An aspartate on a helix of Doc, the death on curing toxin from Leptolyngbyaceae, sits where polar and nonpolar surfaces meet, with acidic neighbors on one hand and hydrophobic side chains on the other. The binder studied here is a nanobody that spans this helix and a nearby strand. All structures are computed, and each outcome is a prediction about binding rather than a measurement.

The target sequence: MFEVIWLPVALDDLDRQFDFLNEKNADAADRAVRAILNASASLSNAPERGLLIPNTDQRKLRVFFGKYGYMLYYRIENQQVFILRVHHGREQRL

The starting nanobody: QVQLVESGGGLVQAGGSLRLSCAASGRTYRLSTMGWFRQAPGKEREIVGAINWIDDSTYYADSVRGRVTISRDYAQNTVYLQMNSLKPEDTAVYYCAAVYLPRNRLSIDESEYDYWGQGTQVTVSS

In silico complex, binder last:
Amino acid sequence: MFEVIWLPVALDDLDRQFDFLNEKNADAADRAVRAILNASASLSNAPERGLLIPNTDQRKLRVFFGKYGYMLYYRIENQQVFILRVHHGREQRL
Amino acid sequence: QVQLVESGGGLVQAGGSLRLSCAASGRTYRLSTMGWFRQAPGKEREIVGAINWIDDSTYYADSVRGRVTISRDYAQNTVYLQMNSLKPEDTAVYYCAAVYLPRNRLSIDESEYDYWGQGTQVTVSS
Repeated sequence: MFEVIWLPVALDDLDRQFDFLNEKNADAADRAVRAILNASASLSNAPERGLLIPNTDQRKLRVFFGKYGYMLYYRIENQQVFILRVHHGREQRL
Repeated sequence: QVQLVESGGGLVQAGGSLRLSCAASGRTYRLSTMGWFRQAPGKEREIVGAINWIDDSTYYADSVRGRVTISRDYAQNTVYLQMNSLKPEDTAVYYCAAVYLPRNRLSIDESEYDYWGQGTQVTVSS
């Protein structure tokens, strides 16, 4: 199984997603963070299921939550999955 | 950015029971593992048990096997250590500790714990 490791910038992204929702609905913020964390944990198993971003070593995985959800950006290296970024579904990364 | 506060320590007779609490505050979603450690006078600190914050898997040290249970209250961000059939050799300062980064595995290695409570004294009299 692959070890899933969150990079500091991705943890900052997670905090930002939490803080945005927590101003409006604390229960929704908790559920959103849980969904993102569960999706990242699922990458310990079959991590190649995310879409490969062309001309990079990065992949993206959609996290279903609410209307827009989130996008989890990661790369695979040496039996490890590095979580690179977390964007809200209305925040597009090229 | 996580703070841990233990409570529930005290004096108890051999054969008795005690429940320790560890309240976590701050960005607790960043945690992956909560652990209980203890240090008796003149001995090295040792793990008692741990619970993975994500999947609720648990570990218990052989020295306490069958006598302790770790559980958590998600709403209160609190982890409990229920200790039964207490013995004088269980006398120690008990520490709550947490692993900072989200991980999908249970950590039993003390060096991986980033946050520590101040400790609570448990004394078991014969």

Numbering runs sequentially along each chain, without an antibody scheme. The aspartate is the target's D15, and the nanobody's CDR1 surrounds it. R27 forms salt bridges with D15 and D19, and R30 with D12 and D15. Y29 hydrogen-bonds to D15 while resting against the target's L14, F18 and V33. In CDR3, L101 and P102 cover the target's L11, P102 also meets W6, and R103 and R105 pair with E3. Every substitution is in the nanobody, and each variant is compared with its parent, the best design up to that point.

The first variant combines R27→K in CDR1 with R103→Y and R105→D in CDR3. The predicted effect is strongly negative. No reliable bound arrangement emerges, so only the old contacts offer clues. Lysine keeps the charge that faces the target's D15 and D19, but both partners of E3 lose theirs, and the new aspartate may repel it.

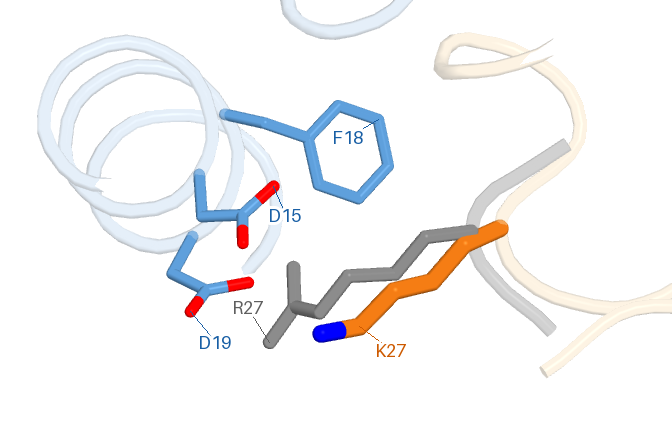
R27→K beside the target's D15, F18 and D19, with the old side chain gray, the new one orange and target residues blue. Here and below, any dashes link polar atoms that lie close in one sampled model; the text goes by what most predictions agree on, which may be fewer bonds.

With R27→S, Y29→N and R103→P, the nanobody underperforms badly in silico. Its placement is uncertain. Serine cannot reproduce the salt bridges to the target's D15 and D19, asparagine offers little to the hydrophobic patch, and proline removes a charge near E3 while constraining the backbone. Any of these could contribute.

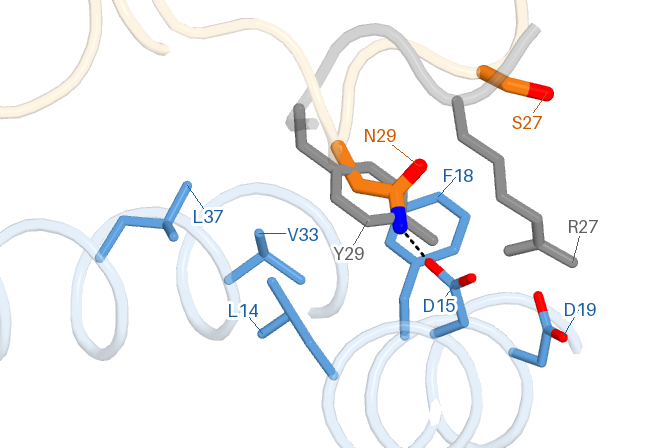
Y29→N and R27→S with the target's L14, D15, F18, D19, V33 and L37.

Pairing Y29→D with N104→Y has a large negative predicted effect. Again the model cannot settle on a complex. A carboxylate replaces the ring that covered the target's L14, F18 and V33, plausibly clashing in charge with D15. The asparagine that hydrogen-bonded to the backbone of the target's F2 also goes.

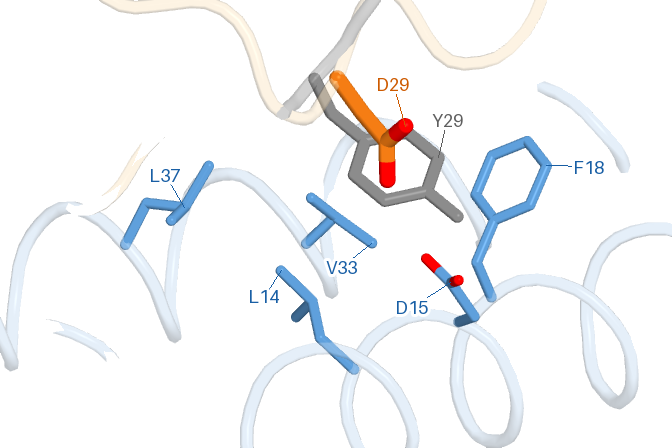
Y29→D, laid onto the parent's pose, among the target's L14, D15, F18, V33 and L37.

A variant carrying Y29→F, W53→T in CDR2 and E110→A in CDR3 underperforms in silico. The nanobody shifts, and F29, lacking the hydroxyl that can bond to the target's D15, holds no lasting contact. R27 and L101 lose their packing on D15 and L11, although new contacts form with V4, I5 and V33. Position 53 only grazes the target and 110 stays clear, before and after. The hydroxyl may therefore help seat the ring, though it is not tested alone.

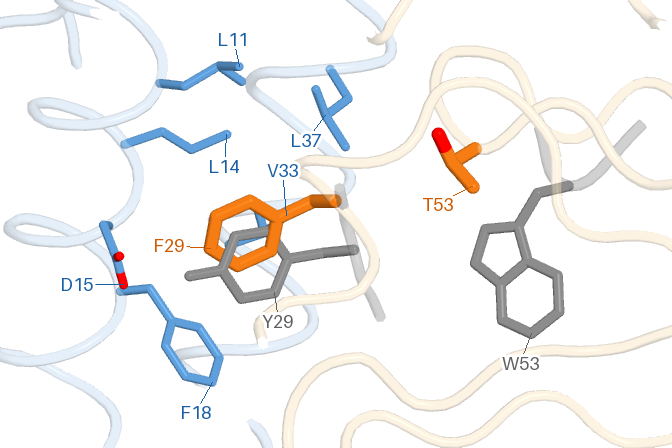
Y29→F and W53→T near the target's L11, L14, D15, F18, V33 and L37.

For R27→H, R103→V and N104→Y, the predicted effect is negative. H27 hydrogen-bonds to the target's D15 and D19 and leans on F18, but a mostly neutral histidine does not supply arginine's salt bridges. V103 lets go of E3, and Y104 trades the bond to F2 for a glancing touch on A41.

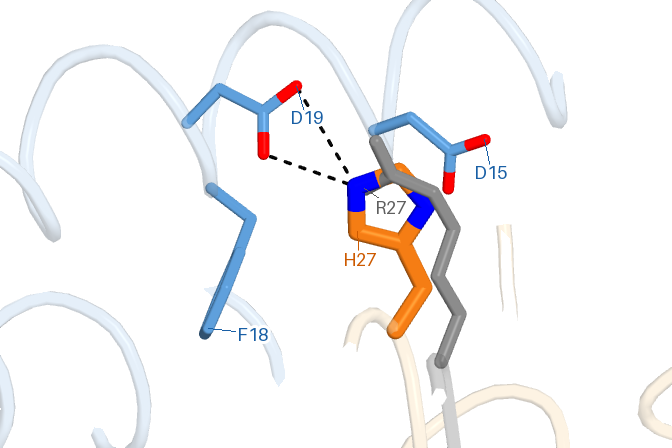
R27→H facing the target's D15, F18 and D19.

Y29→W, R30→H and R105→N together give a sharply negative predicted effect. No dependable pose is found. Tryptophan is larger than tyrosine and places its hydrogen-bond donor differently, so it may fit poorly beside the target's D15. The other substitutions remove charges that paired with D12, D15 and E3.

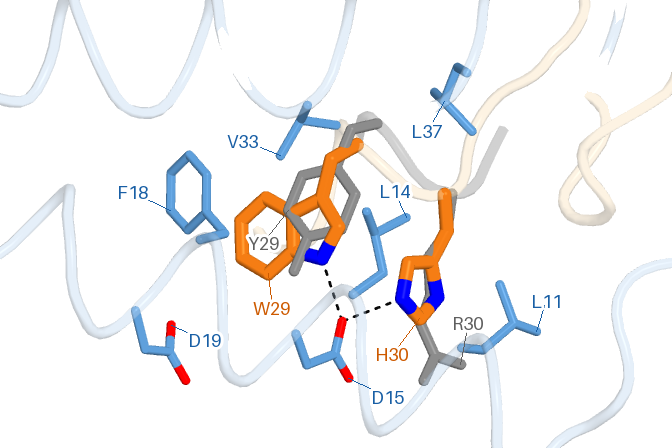
Y29→W and R30→H with the target's L11, L14, D15, F18, D19, V33 and L37.

The CDR3 substitutions Y100→W, L101→F and N104→Q leave the variant level with its parent in silico. F101 extends the contact with the target's L11 to W6 and L37, and Q104 bonds to the backbone of V4 instead of F2. However, W100 gives up a faint contact with L11, and R105 loses its salt bridge to E3. Gains and losses may cancel, and the starting design remains the parent.

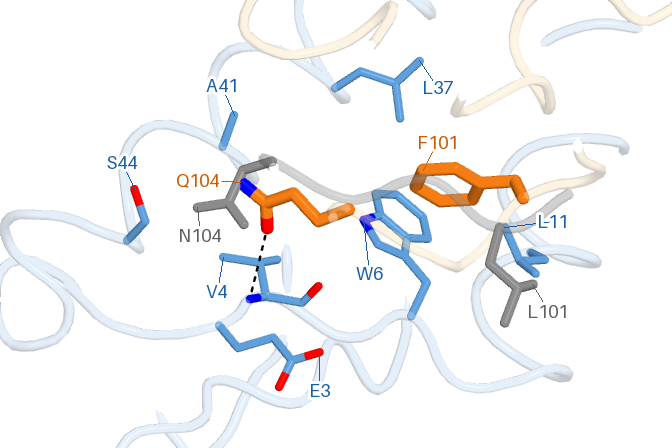
N104→Q and L101→F beside the target's E3, V4, W6, L11, L37, A41 and S44.

The variant with R30→K and R105→Y underperforms in silico. K30 still lies against the target's L11 and pairs with D15, but misses D12, which arginine's broad guanidinium group can engage at the same time. Y105 rests on E3 without a salt bridge. Either lost charge pair could matter.

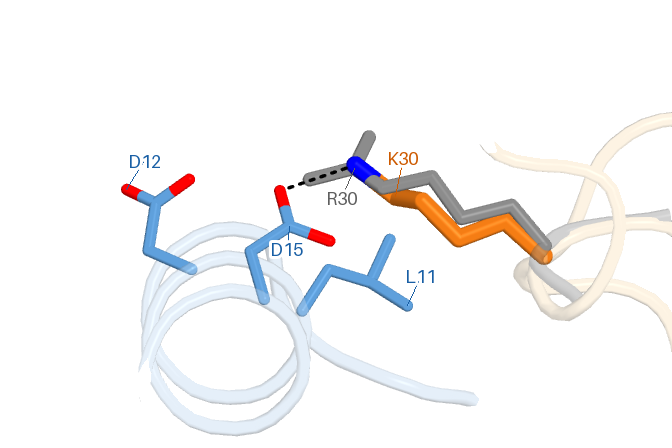
R30→K with the target's L11, D12 and D15.

When R30→H is joined by P102→T, the predicted effect is positive. H30 exchanges its salt bridges and its packing on the target's L11 for a hydrogen bond to D15. T102, which has the backbone NH that proline lacks, forms a main-chain hydrogen bond with W6. N104 makes a similar bond with V4, and R103 settles against E3. This strand-like pairing is the likelier source of the gain, though the substitutions are not separated. The variant becomes the parent.

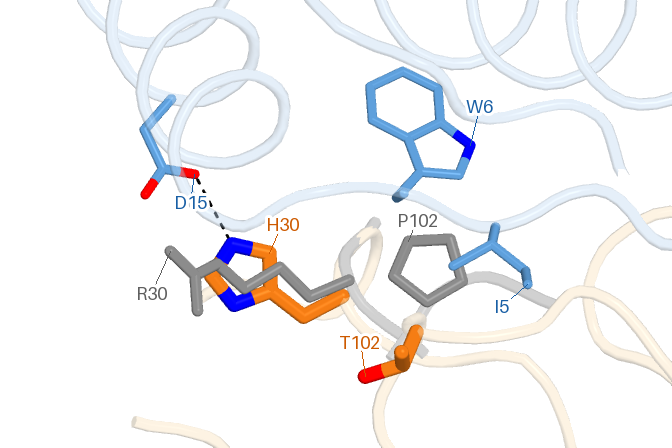
P102→T and R30→H near the target's I5, W6 and D15, with the old binder laid onto the new pose.

R27→I with R103→K underperforms by a wide margin in silico. I27 merely brushes the target's D15 and cannot pair with either aspartate. K103, despite keeping a positive charge, leaves E3 and I5. The main-chain bonds to W6 and V4 vanish too, so both loops appear to lose their anchors.

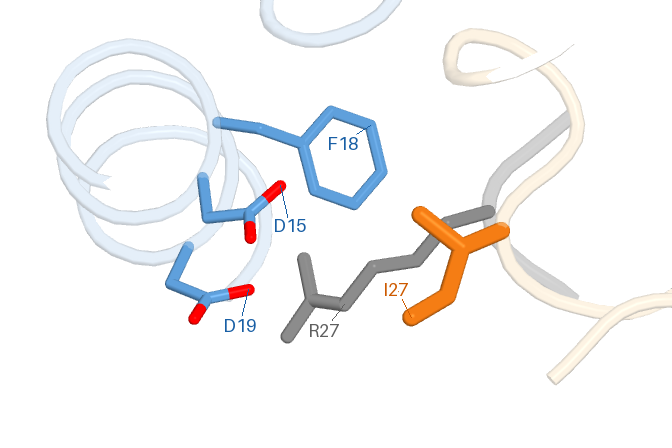
R27→I beside the target's D15, F18 and D19.

For Y100→E and T102→P, the predicted effect is heavily negative. The complex is too uncertain to inspect. In the parent, Y100 lies against the target's L11 and T102 bonds to the backbone of W6. Restoring proline probably disrupts that pairing, now without the R30 salt bridges that accompanied it in the starting design.

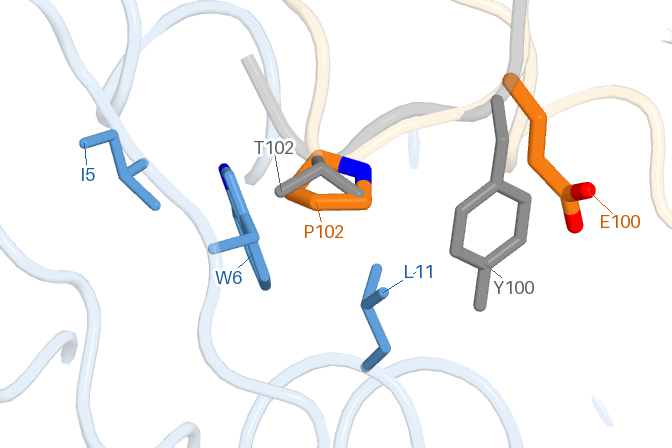
T102→P and Y100→E with the target's I5, W6 and L11.

A variant bearing H30→D, I54→S in CDR2 and R103→Y falls far below its parent in silico. It has no trustworthy pose. D30 would put a negative charge next to the target's D15, and Y103 removes the salt bridge to E3. I54 only skims the target helix running from R34 to A41, so its part is hard to judge.

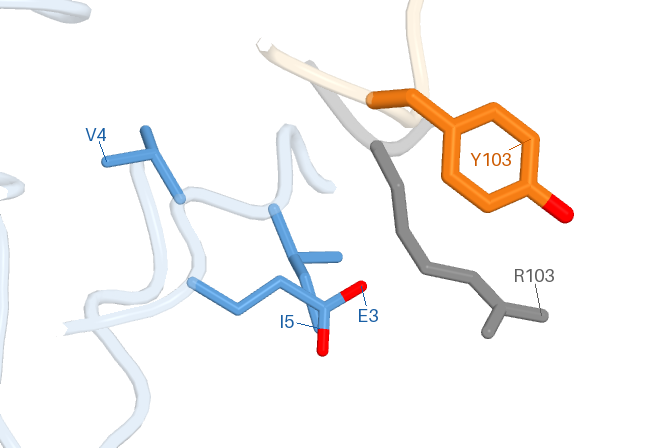
R103→Y near the target's E3, V4 and I5.

With T102→R, R103→N and N104→F, the nanobody outperforms in silico. R102 preserves the main-chain bond to the target's W6, which needs no particular side chain. N103 replaces the salt bridge to E3 with a hydrogen bond. F104 no longer shows the backbone bond to V4, but its ring nestles against V4, W6 and A41. Covering this nonpolar patch plausibly outweighs the losses, which include framework Y74's contact with the target's R34. All three substitutions are carried forward.

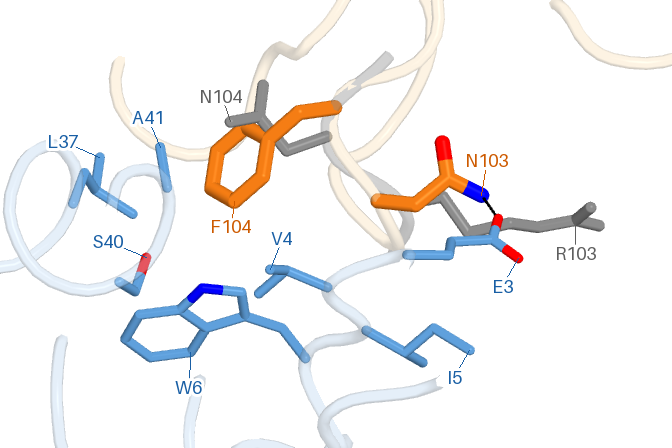
R103→N and N104→F among the target's E3, V4, I5, W6, L37, S40 and A41.

The predicted effect of H30→R, Y100→E and R105→N is positive. R30 recovers its salt bridges with the target's D12 and D15, lies along L11 and hydrogen-bonds to its backbone. E100 and N105 keep only marginal contact with L11 and E3, making the arginine the probable contributor. Both of those substitutions appeared earlier in failing variants, a reminder that a combined result does not condemn each part. This variant is the new parent.

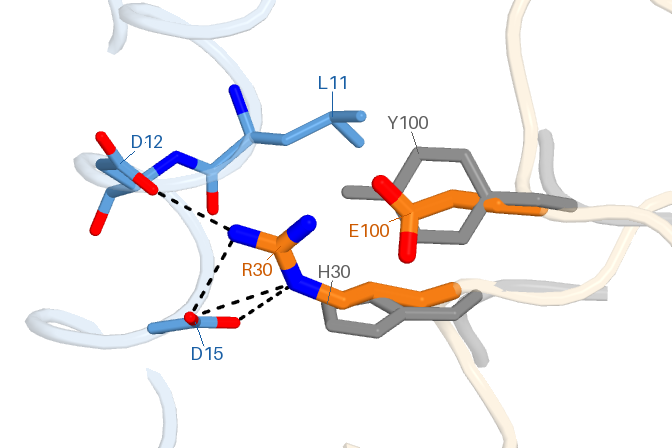
H30→R and Y100→E with the target's L11, D12 and D15.

R30→K and L101→I, conservative as they look, underperform in silico. K30 holds the target's D15 but loses D12 and L11, echoing the earlier lysine's failure to span both aspartates. I101, branched closer to the backbone than leucine, retains L11 but no longer reaches W6. Side-chain shape seems to matter even when charge and hydrophobicity are preserved.

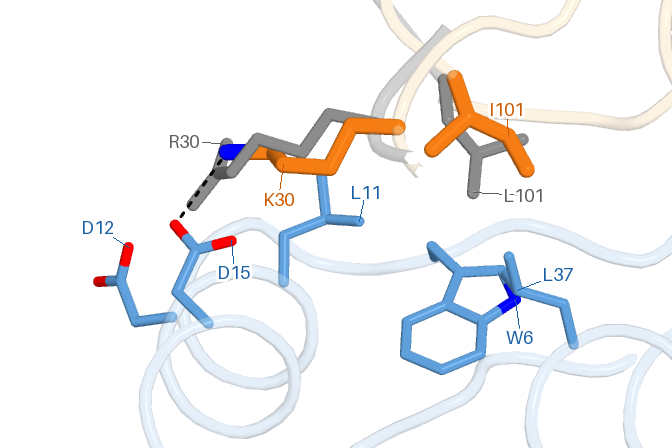
R30→K and L101→I beside the target's W6, L11, D12, D15 and L37.

Combining Y29→D, R30→L and F104→Y makes the predicted effect strongly negative. No credible complex results. CDR1 loses both its ring and a positive charge while gaining an acid near the target's D15. The added hydroxyl at 104 might suit the V4, W6 and A41 patch poorly, but the other changes obscure its role.

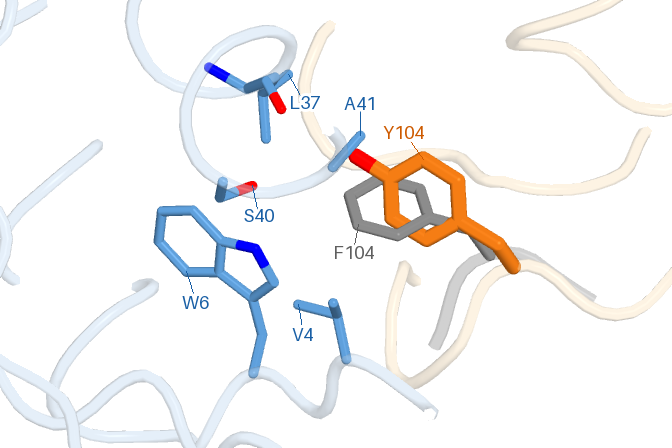
F104→Y, laid onto the parent's pose, near the target's V4, W6, L37, S40 and A41.

The variant with R27→T, Y29→R and R102→I underperforms severely in silico. Its binding mode is unresolved. Threonine cannot form salt bridges with the target's D15 and D19, and R29 brings a charge to the hydrophobic L14, F18 and V33. Isoleucine could in principle keep the main-chain bond to W6, so suspicion falls mainly on CDR1.

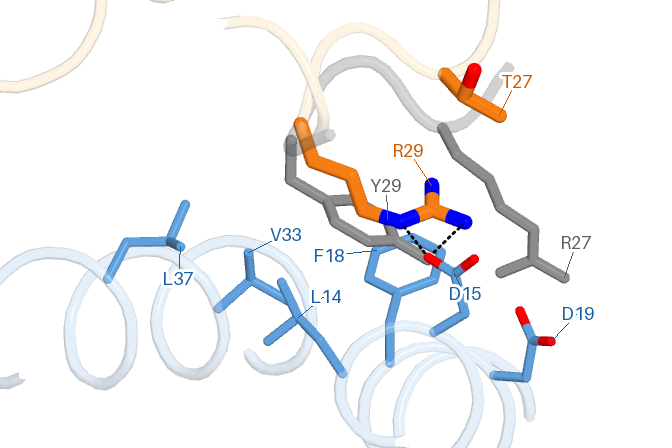
Y29→R and R27→T with the target's L14, D15, F18, D19, V33 and L37.

The best design overall is the parent established by H30→R, Y100→E and R105→N. It far outperforms the start in silico, with a confidently modeled interface. CDR1 is back to its original sequence, and the net changes all lie in CDR3: Y100→E, P102→R, R103→N, N104→F and R105→N.

Its sequence: QVQLVESGGGLVQAGGSLRLSCAASGRTYRLSTMGWFRQAPGKEREIVGAINWIDDSTYYADSVRGRVTISRDYAQNTVYLQMNSLKPEDTAVYYCAAVELRNFNLSIDESEYDYWGQGTQVTVSS

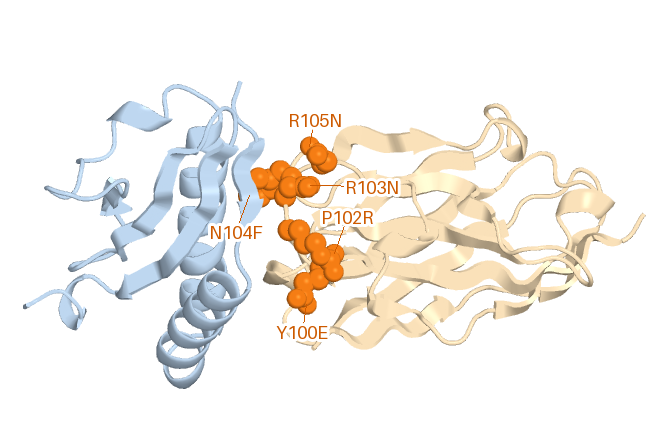
The whole final complex, with the target pale blue, the binder pale orange and side chains that differ from the start as orange spheres.

At the target's acidic helix, the predictions favor arginines at nanobody positions 27 and 30, each linking D15 to a neighboring aspartate, and tyrosine at 29, which combines a ring for L14, F18 and V33 with a hydrogen bond to D15. Every variant that replaces R27 or Y29 underperforms, though always alongside other substitutions. The predictions argue against acids at 29 or 30, and against lysine as a stand-in for R30.

Along the strand, they favor leucine at 101 to cover the target's W6 and L11, with phenylalanine apparently tolerated, and a residue other than proline at 102 to bond with the backbone of W6. A hydrogen-bonding side chain at 103 can serve E3 without a positive charge, and phenylalanine at 104 suits V4, W6 and A41. Positions 100 and 105 appear more permissive. What the predictions favor overall is charge pairing around D15, joined to backbone pairing and nonpolar contact around W6.